Interviewer: Which surface of the target does this binder cover? The target is a type-4 uracil-DNA glycosylase from Acidobacteriota, with this sequence: MNSQGTFSFEAQEEEPTETLAQINAELLERAQMIPSLRERVFIFGEGPADARVAVVGESPGPPDIESGRPFMGPAGQMLERILGSIGLRRQDCYLTNTVKIVSTGDEMTSDILNFFTPYLHREMAVVRPRLIIAFGNTPTRALLGTKRPISQVRGEFFDYRGMTVLPTFNPAYLLRDPSKKREVWEDMKKARAFLNSP

The starting design is a 75-residue minibinder: MSKKRKLKKKIVKEYAERVSEETKEDVLDLTKEERIDMYMFLLEADMDAILEENGLDESDVEELKKLFREELESQ

Designer: It covers a helical patch where the target's Ile82, Val184, Trp185 and Met188 lie among the positively charged Arg81, Lys181, Arg182 and Arg192. The binder's second helix supplies most of the contacts. None of these binders has been made or tested, so all structures and binding effects are predictions.

Interviewer: Is Met38Phe in the binder likely to strengthen binding?

Designer: Yes, a gain is predicted. Methionine at this second-helix position rests against the target's Arg182 and Trp185, and phenylalanine keeps both partners. A flat ring probably fits the tryptophan and arginine better than a flexible chain does. Among other shifts, the target's Lys181 trades its salt bridge with binder Glu22 for one with Asp46. This mutant becomes the parent, the design on which further mutations are made.

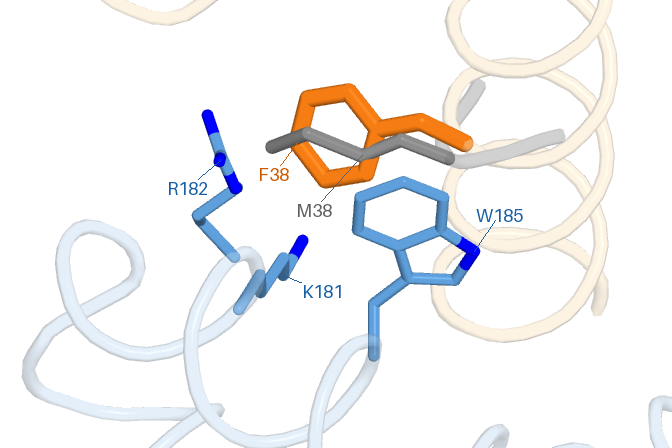
Met38Phe is shown with the old side chain in gray, the new one in orange, and target residues Lys181, Arg182 and Trp185 in blue. These views use one predicted model apiece and draw its polar contacts as dashes; the text goes by what most predictions agree on, which may be fewer bonds.

Interviewer: Should I expect Val19Ile to boost binding?

Designer: No, expect essentially no change. Neither side chain at this first-helix position keeps in contact with the target, so the extra carbon seems to have nothing to offer. The parent stays.

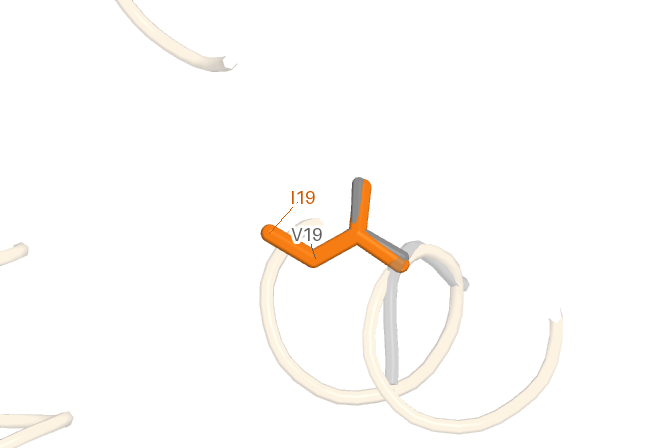
Val19Ile is shown, with no target residue near enough to draw.

Interviewer: Give a verdict on Phe38Lys: tighter, looser, or the same?

Designer: Much looser, by prediction. The ring lay against the target's Arg182 and Trp185, and with lysine the binder cannot be placed reliably. Presumably it hurts both to lose the ring and to bring a positive charge near arginine. Phe38 is kept.

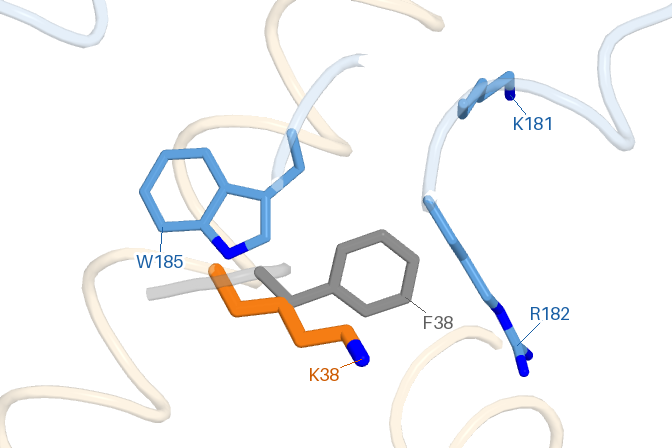
Phe38Lys is shown beside target Lys181, Arg182 and Trp185.

Interviewer: With Phe41Ile, does the binder become less sticky toward the target?

Designer: Yes, it is predicted to be far less sticky. The parent's Phe41 reaches from the second helix to the target's Ile82, Lys181, Val184 and Trp185, whereas the mutant has no dependable bound structure. Isoleucine is hydrophobic too, but shorter and branched near the backbone, so shape probably matters here. Phe41 stays.

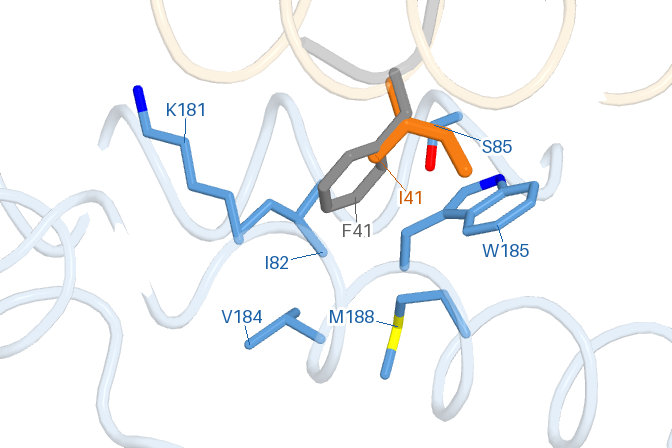
Phe41Ile is overlaid on the parent's pose, among target Ile82, Val184, Trp185 and Met188.

Interviewer: Characterise the effect of Asp46Phe on binding.

Designer: Favourable: predicted binding improves. Aspartate here in the second helix formed a salt bridge with the target's Lys181. Phenylalanine lies against that lysine and also reaches the target's Met78, Leu174 and Leu175, while binder Ala45 settles onto target Ile82. Covering this hydrophobic surface seems worth more than the charge pair. This is the new parent.

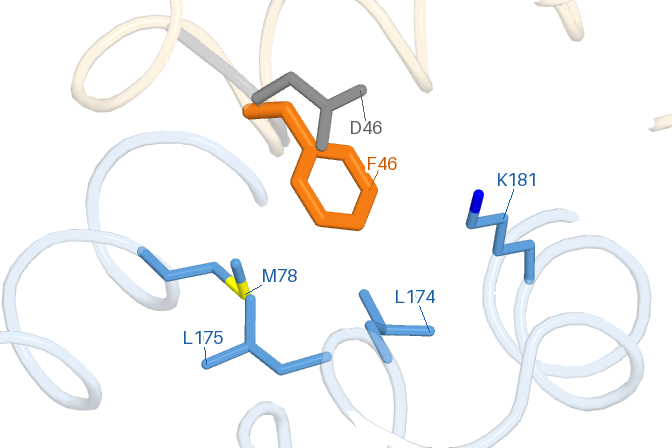
Asp46Phe is shown with target Met78, Leu174, Leu175 and Lys181.

Interviewer: Are Ser20Ala, Asp26Gln, Glu44Ser and Asp48Asn together likely to strengthen binding?

Designer: Yes, stronger binding is predicted. In the first helix, Gln26 keeps the hydrogen bond from its backbone to the target's Arg182, adds one to that arginine's backbone, and leans against it. Asn48 exchanges a salt bridge with target Arg81 for hydrogen bonds to Gln77 and Arg81. Ser44 only grazes target Arg81 and Ser85, where glutamate rested on Ser85, and position 20 has no lasting contact either way. The credit belongs to the group, and all four pass into the parent.

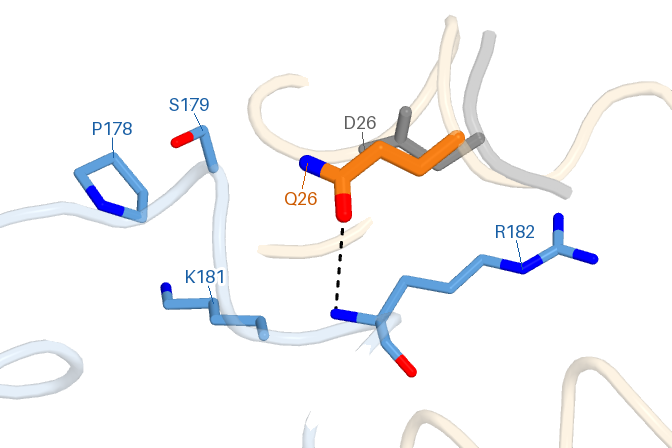
Asp26Gln is shown with target Pro178, Ser179, Lys181 and Arg182.

Interviewer: Should I expect a boost from Glu58Trp?

Designer: No, expect a steep decline. Glu58, on the third helix, forms a salt bridge with the target's Arg81, and with tryptophan no trustworthy complex emerges. The lost charge, the added bulk or both could be responsible. The parent keeps Glu58.

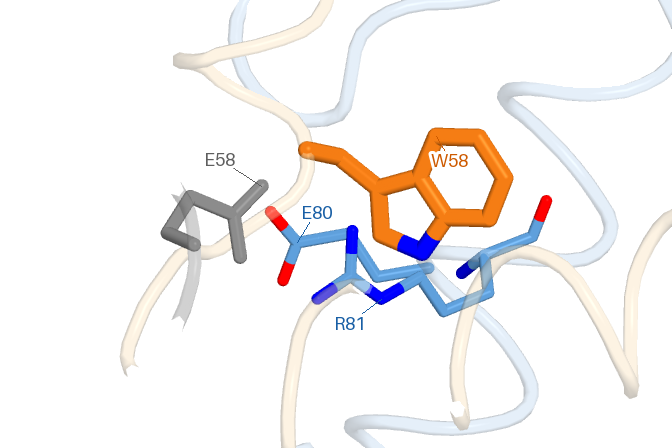
Glu58Trp is overlaid on the parent's pose, near target Glu80 and Arg81.

Interviewer: What is the verdict on Glu22Phe: tighter, looser, or the same?

Designer: Far looser in the prediction. In the current parent, first-helix Glu22 again pairs with the target's Lys181. Phenylalanine touches target Pro178 and Lys181 but gives up the salt bridge, and binder Gln26 loses part of its hold on target Arg182. The new packing apparently cannot repay those losses, so the mutation is dropped.

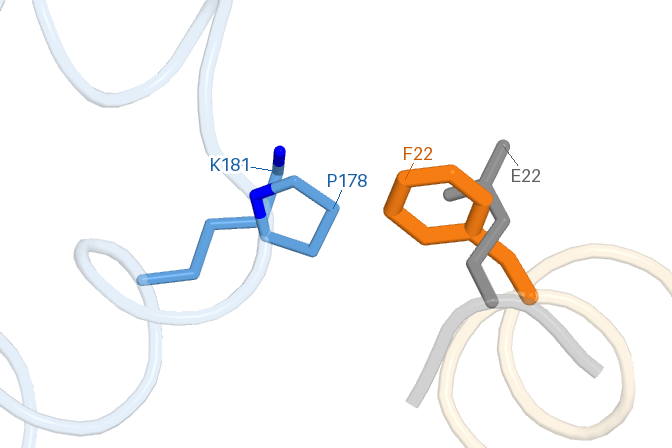
Glu22Phe is shown with target Pro178 and Lys181.

Interviewer: Does Asn48Asp make the binder less sticky?

Designer: No, it is predicted to be about equally sticky. Restoring aspartate swaps the hydrogen bonds to the target's Gln77 and Arg81 for a salt bridge with Arg81. Either arrangement seems to serve, which suggests that Asp48Asn did not drive the earlier group's gain. The parent retains Asn48.

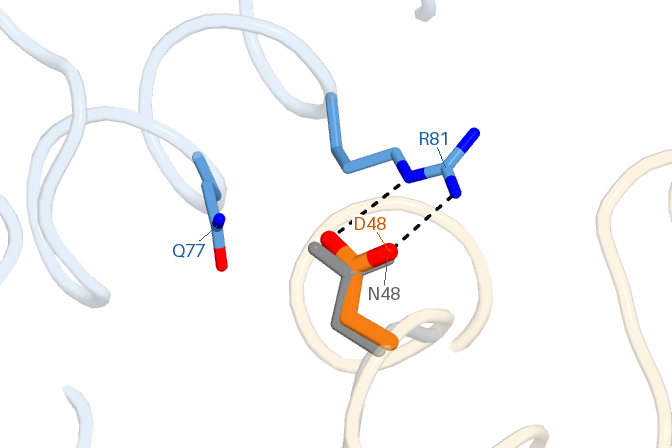
Asn48Asp is shown with target Gln77 and Arg81.

Interviewer: How would you characterise the effect of Met47Gln?

Designer: Unfavourable: predicted binding suffers. Both side chains lie against the target's Arg81, but neighbouring binder Asn48 loses its hydrogen bond to that residue. Arginine has a hydrocarbon stem beneath its charged tip, and nonpolar methionine may suit that stem better. Met47 stays.

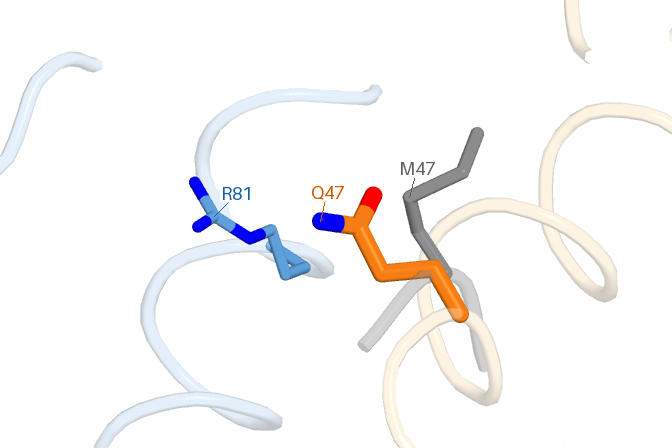
Met47Gln is shown beside target Arg81.

Interviewer: Is Met47Lys likely to strengthen binding?

Designer: No, it is predicted to weaken it greatly. Lysine still rests on the target's Arg81, and the backbone of binder Ala45 gains a hydrogen bond there. However, Ala45 leaves target Ile82, Phe46 leaves target Leu174, and Glu22 loses its bridge to target Lys181. Repulsion between like charges may explain why lysine fares worse than glutamine. The parent is unchanged.

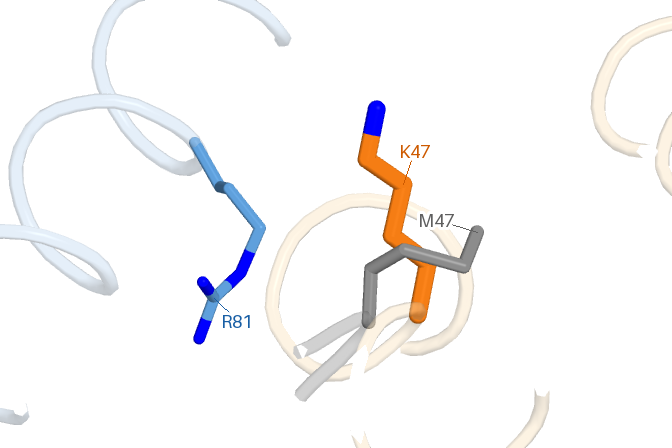
Met47Lys is shown beside target Arg81.

Interviewer: Should I expect Asp29Glu, Glu34Ile, Asp37Val and Leu42Gln together to boost binding?

Designer: No, expect a large decline. In the parent, loop residue Asp29 pairs with target Arg182, Glu34 brushes target Trp185, and Leu42 lies against target Lys181. Asp37 both touches and hydrogen-bonds to Trp185 while pairing with target Arg192. The mutant has no reliable placement. Losing Asp37 is a plausible cause, but the four effects cannot be separated, and none of the mutations is kept.

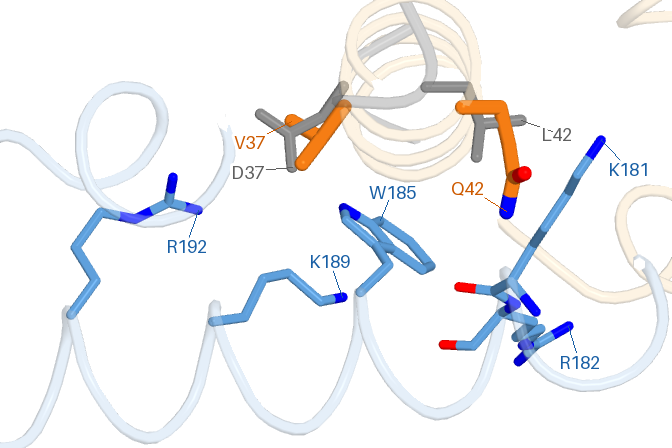
Asp37Val and Leu42Gln are overlaid on the parent's pose, with target Lys181, Arg182, Trp185 and Arg192.

Interviewer: Give a verdict on Gln26Trp, Phe38Glu, Leu42Ala and Glu58Gln combined.

Designer: Predicted binding is much looser. These mutations replace side chains that meet the target's Lys181, Arg182 and Trp185, and remove a charge paired with its Arg81. No convincing bound arrangement remains. Other substitutions at 38 and 58 fare badly alone, but that does not identify the cause here. The parent stands.

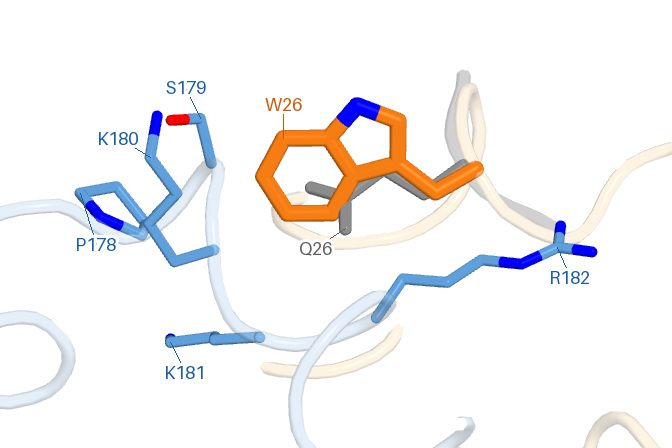
Gln26Trp is overlaid on the parent's pose, beside target Pro178 through Arg182.

Interviewer: With Gln26Ile, Leu30Met, Phe41Arg and Leu51Val, does the binder become less sticky?

Designer: Yes, far less, according to the prediction. The binder is also modelled on a different surface. Ile26 and Met30 leave the region of target Arg182 for that of target Glu29. Arg41 touches target Leu28 and hydrogen-bonds to Gln32 and the backbones of Arg38 and Arg40, while binder position 51 loses its faint contact with target Arg81. A charge at 41 probably suits the original hydrophobic patch poorly, though it is not tried alone. All four are discarded.

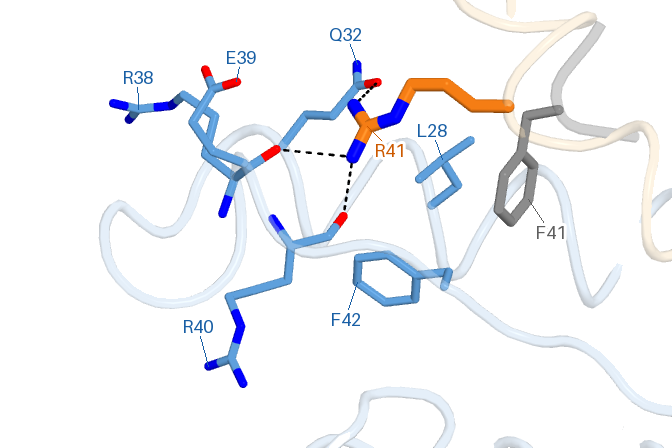
Phe41Arg is shown with the parent overlaid on the mutant's pose, near target Leu28, Gln32, Arg38 and Arg40.

Interviewer: Characterise the effect of Ala45Ser.

Designer: Strongly unfavourable for predicted binding. Alanine sits against the target's Ile82, whereas serine only skims Met78, Arg81 and Ile82. Binder Gln26 gains a hydrogen bond to the backbone of target Pro178. A hydroxyl may be costly to shield from water in this nonpolar spot, though the contacts alone hardly explain so large a drop. Ala45 stays.

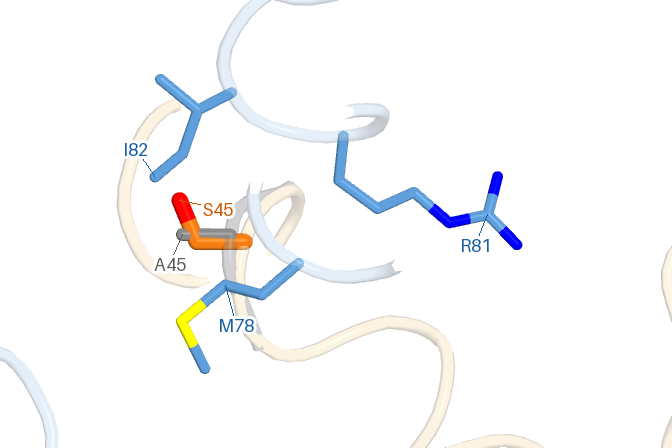
Ala45Ser is shown with target Met78, Arg81 and Ile82.

Interviewer: Is Phe41Tyr likely to strengthen binding?

Designer: No, much weaker binding is expected. Phenylalanine nestles among the target's Ile82, Val184, Trp185 and Met188, and with tyrosine the binder's position becomes uncertain. The only addition is a hydroxyl, which suggests that the site lacks either room or a hydrogen-bond partner for it. The parent keeps Phe41.

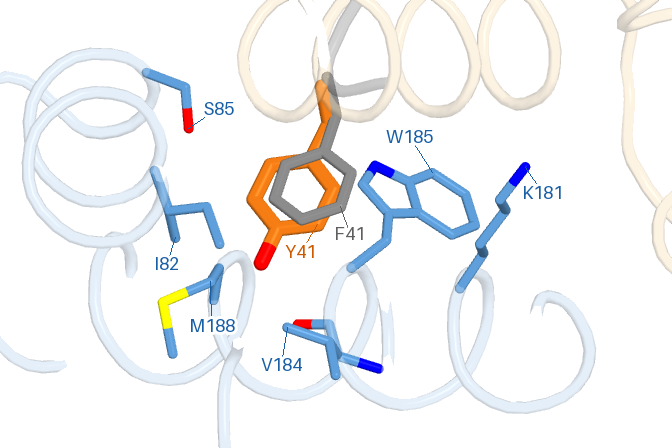
Phe41Tyr is overlaid on the parent's pose, among target Ile82, Val184, Trp185 and Met188.

Interviewer: Should I expect Phe46Val to boost binding?

Designer: No, expect a decline. The parent's ring reaches the target's Met78, Leu174 and Lys181, while valine makes no lasting contact. A hydrophobic side chain here apparently needs enough length to span the gap, so Phe46 stays.

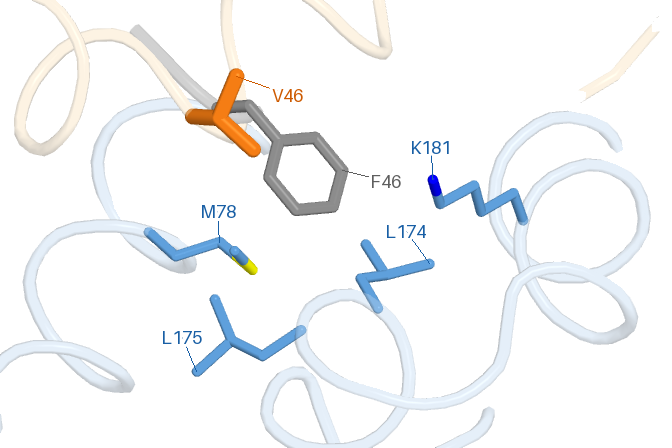
Phe46Val is shown with target Met78, Leu174, Leu175 and Lys181.

Interviewer: Which design comes out best overall?

Designer: The one carrying Ser20Ala, Asp26Gln, Met38Phe, Glu44Ser, Asp46Phe and Asp48Asn. It is predicted to bind far better than the starting design, and its interface is modelled with confidence. Its sequence is: MSKKRKLKKKIVKEYAERVAEETKEQVLDLTKEERIDFYMFLLSAFMNAILEENGLDESDVEELKKLFREELESQ

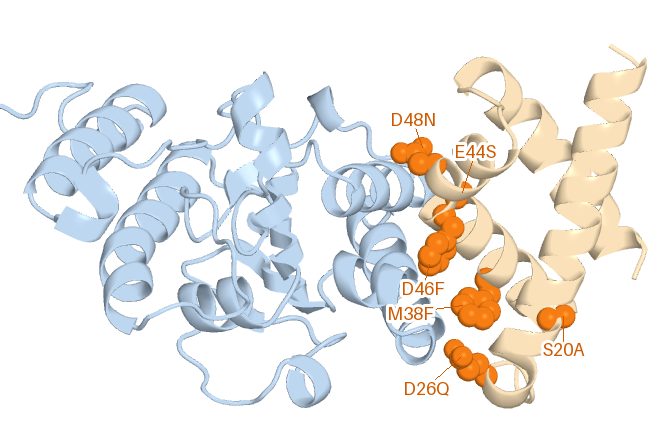
The final complex is shown with the target in pale blue, the binder in pale orange, and side chains that differ from the start as orange spheres.

Interviewer: So what does this target want from a binder?

Designer: The predictions favour a nonpolar face on the binder's second helix. That means phenylalanine at 38 against target Arg182 and Trp185, at 41 among Ile82, Val184, Trp185 and Met188, and at 46 reaching Met78 and Leu174. Alanine suits position 45 beside target Ile82, and methionine suits 47 along target Arg81.

Around that face, they favour acidic or polar partners for the target's positive charges: Glu22 for Lys181, Glu58 for Arg81, and either asparagine or aspartate at 48. The binder's Gln26, Asp29, Leu30, Asp37 and Leu42 also make contacts, though their value is judged only in groups.

They argue against lysine at 38 or 47, polar replacements at 45 or 47, a short side chain at 46, and bulky aromatics in place of Glu22 or Glu58. At 41, they disfavour even substitutes as similar as isoleucine and tyrosine.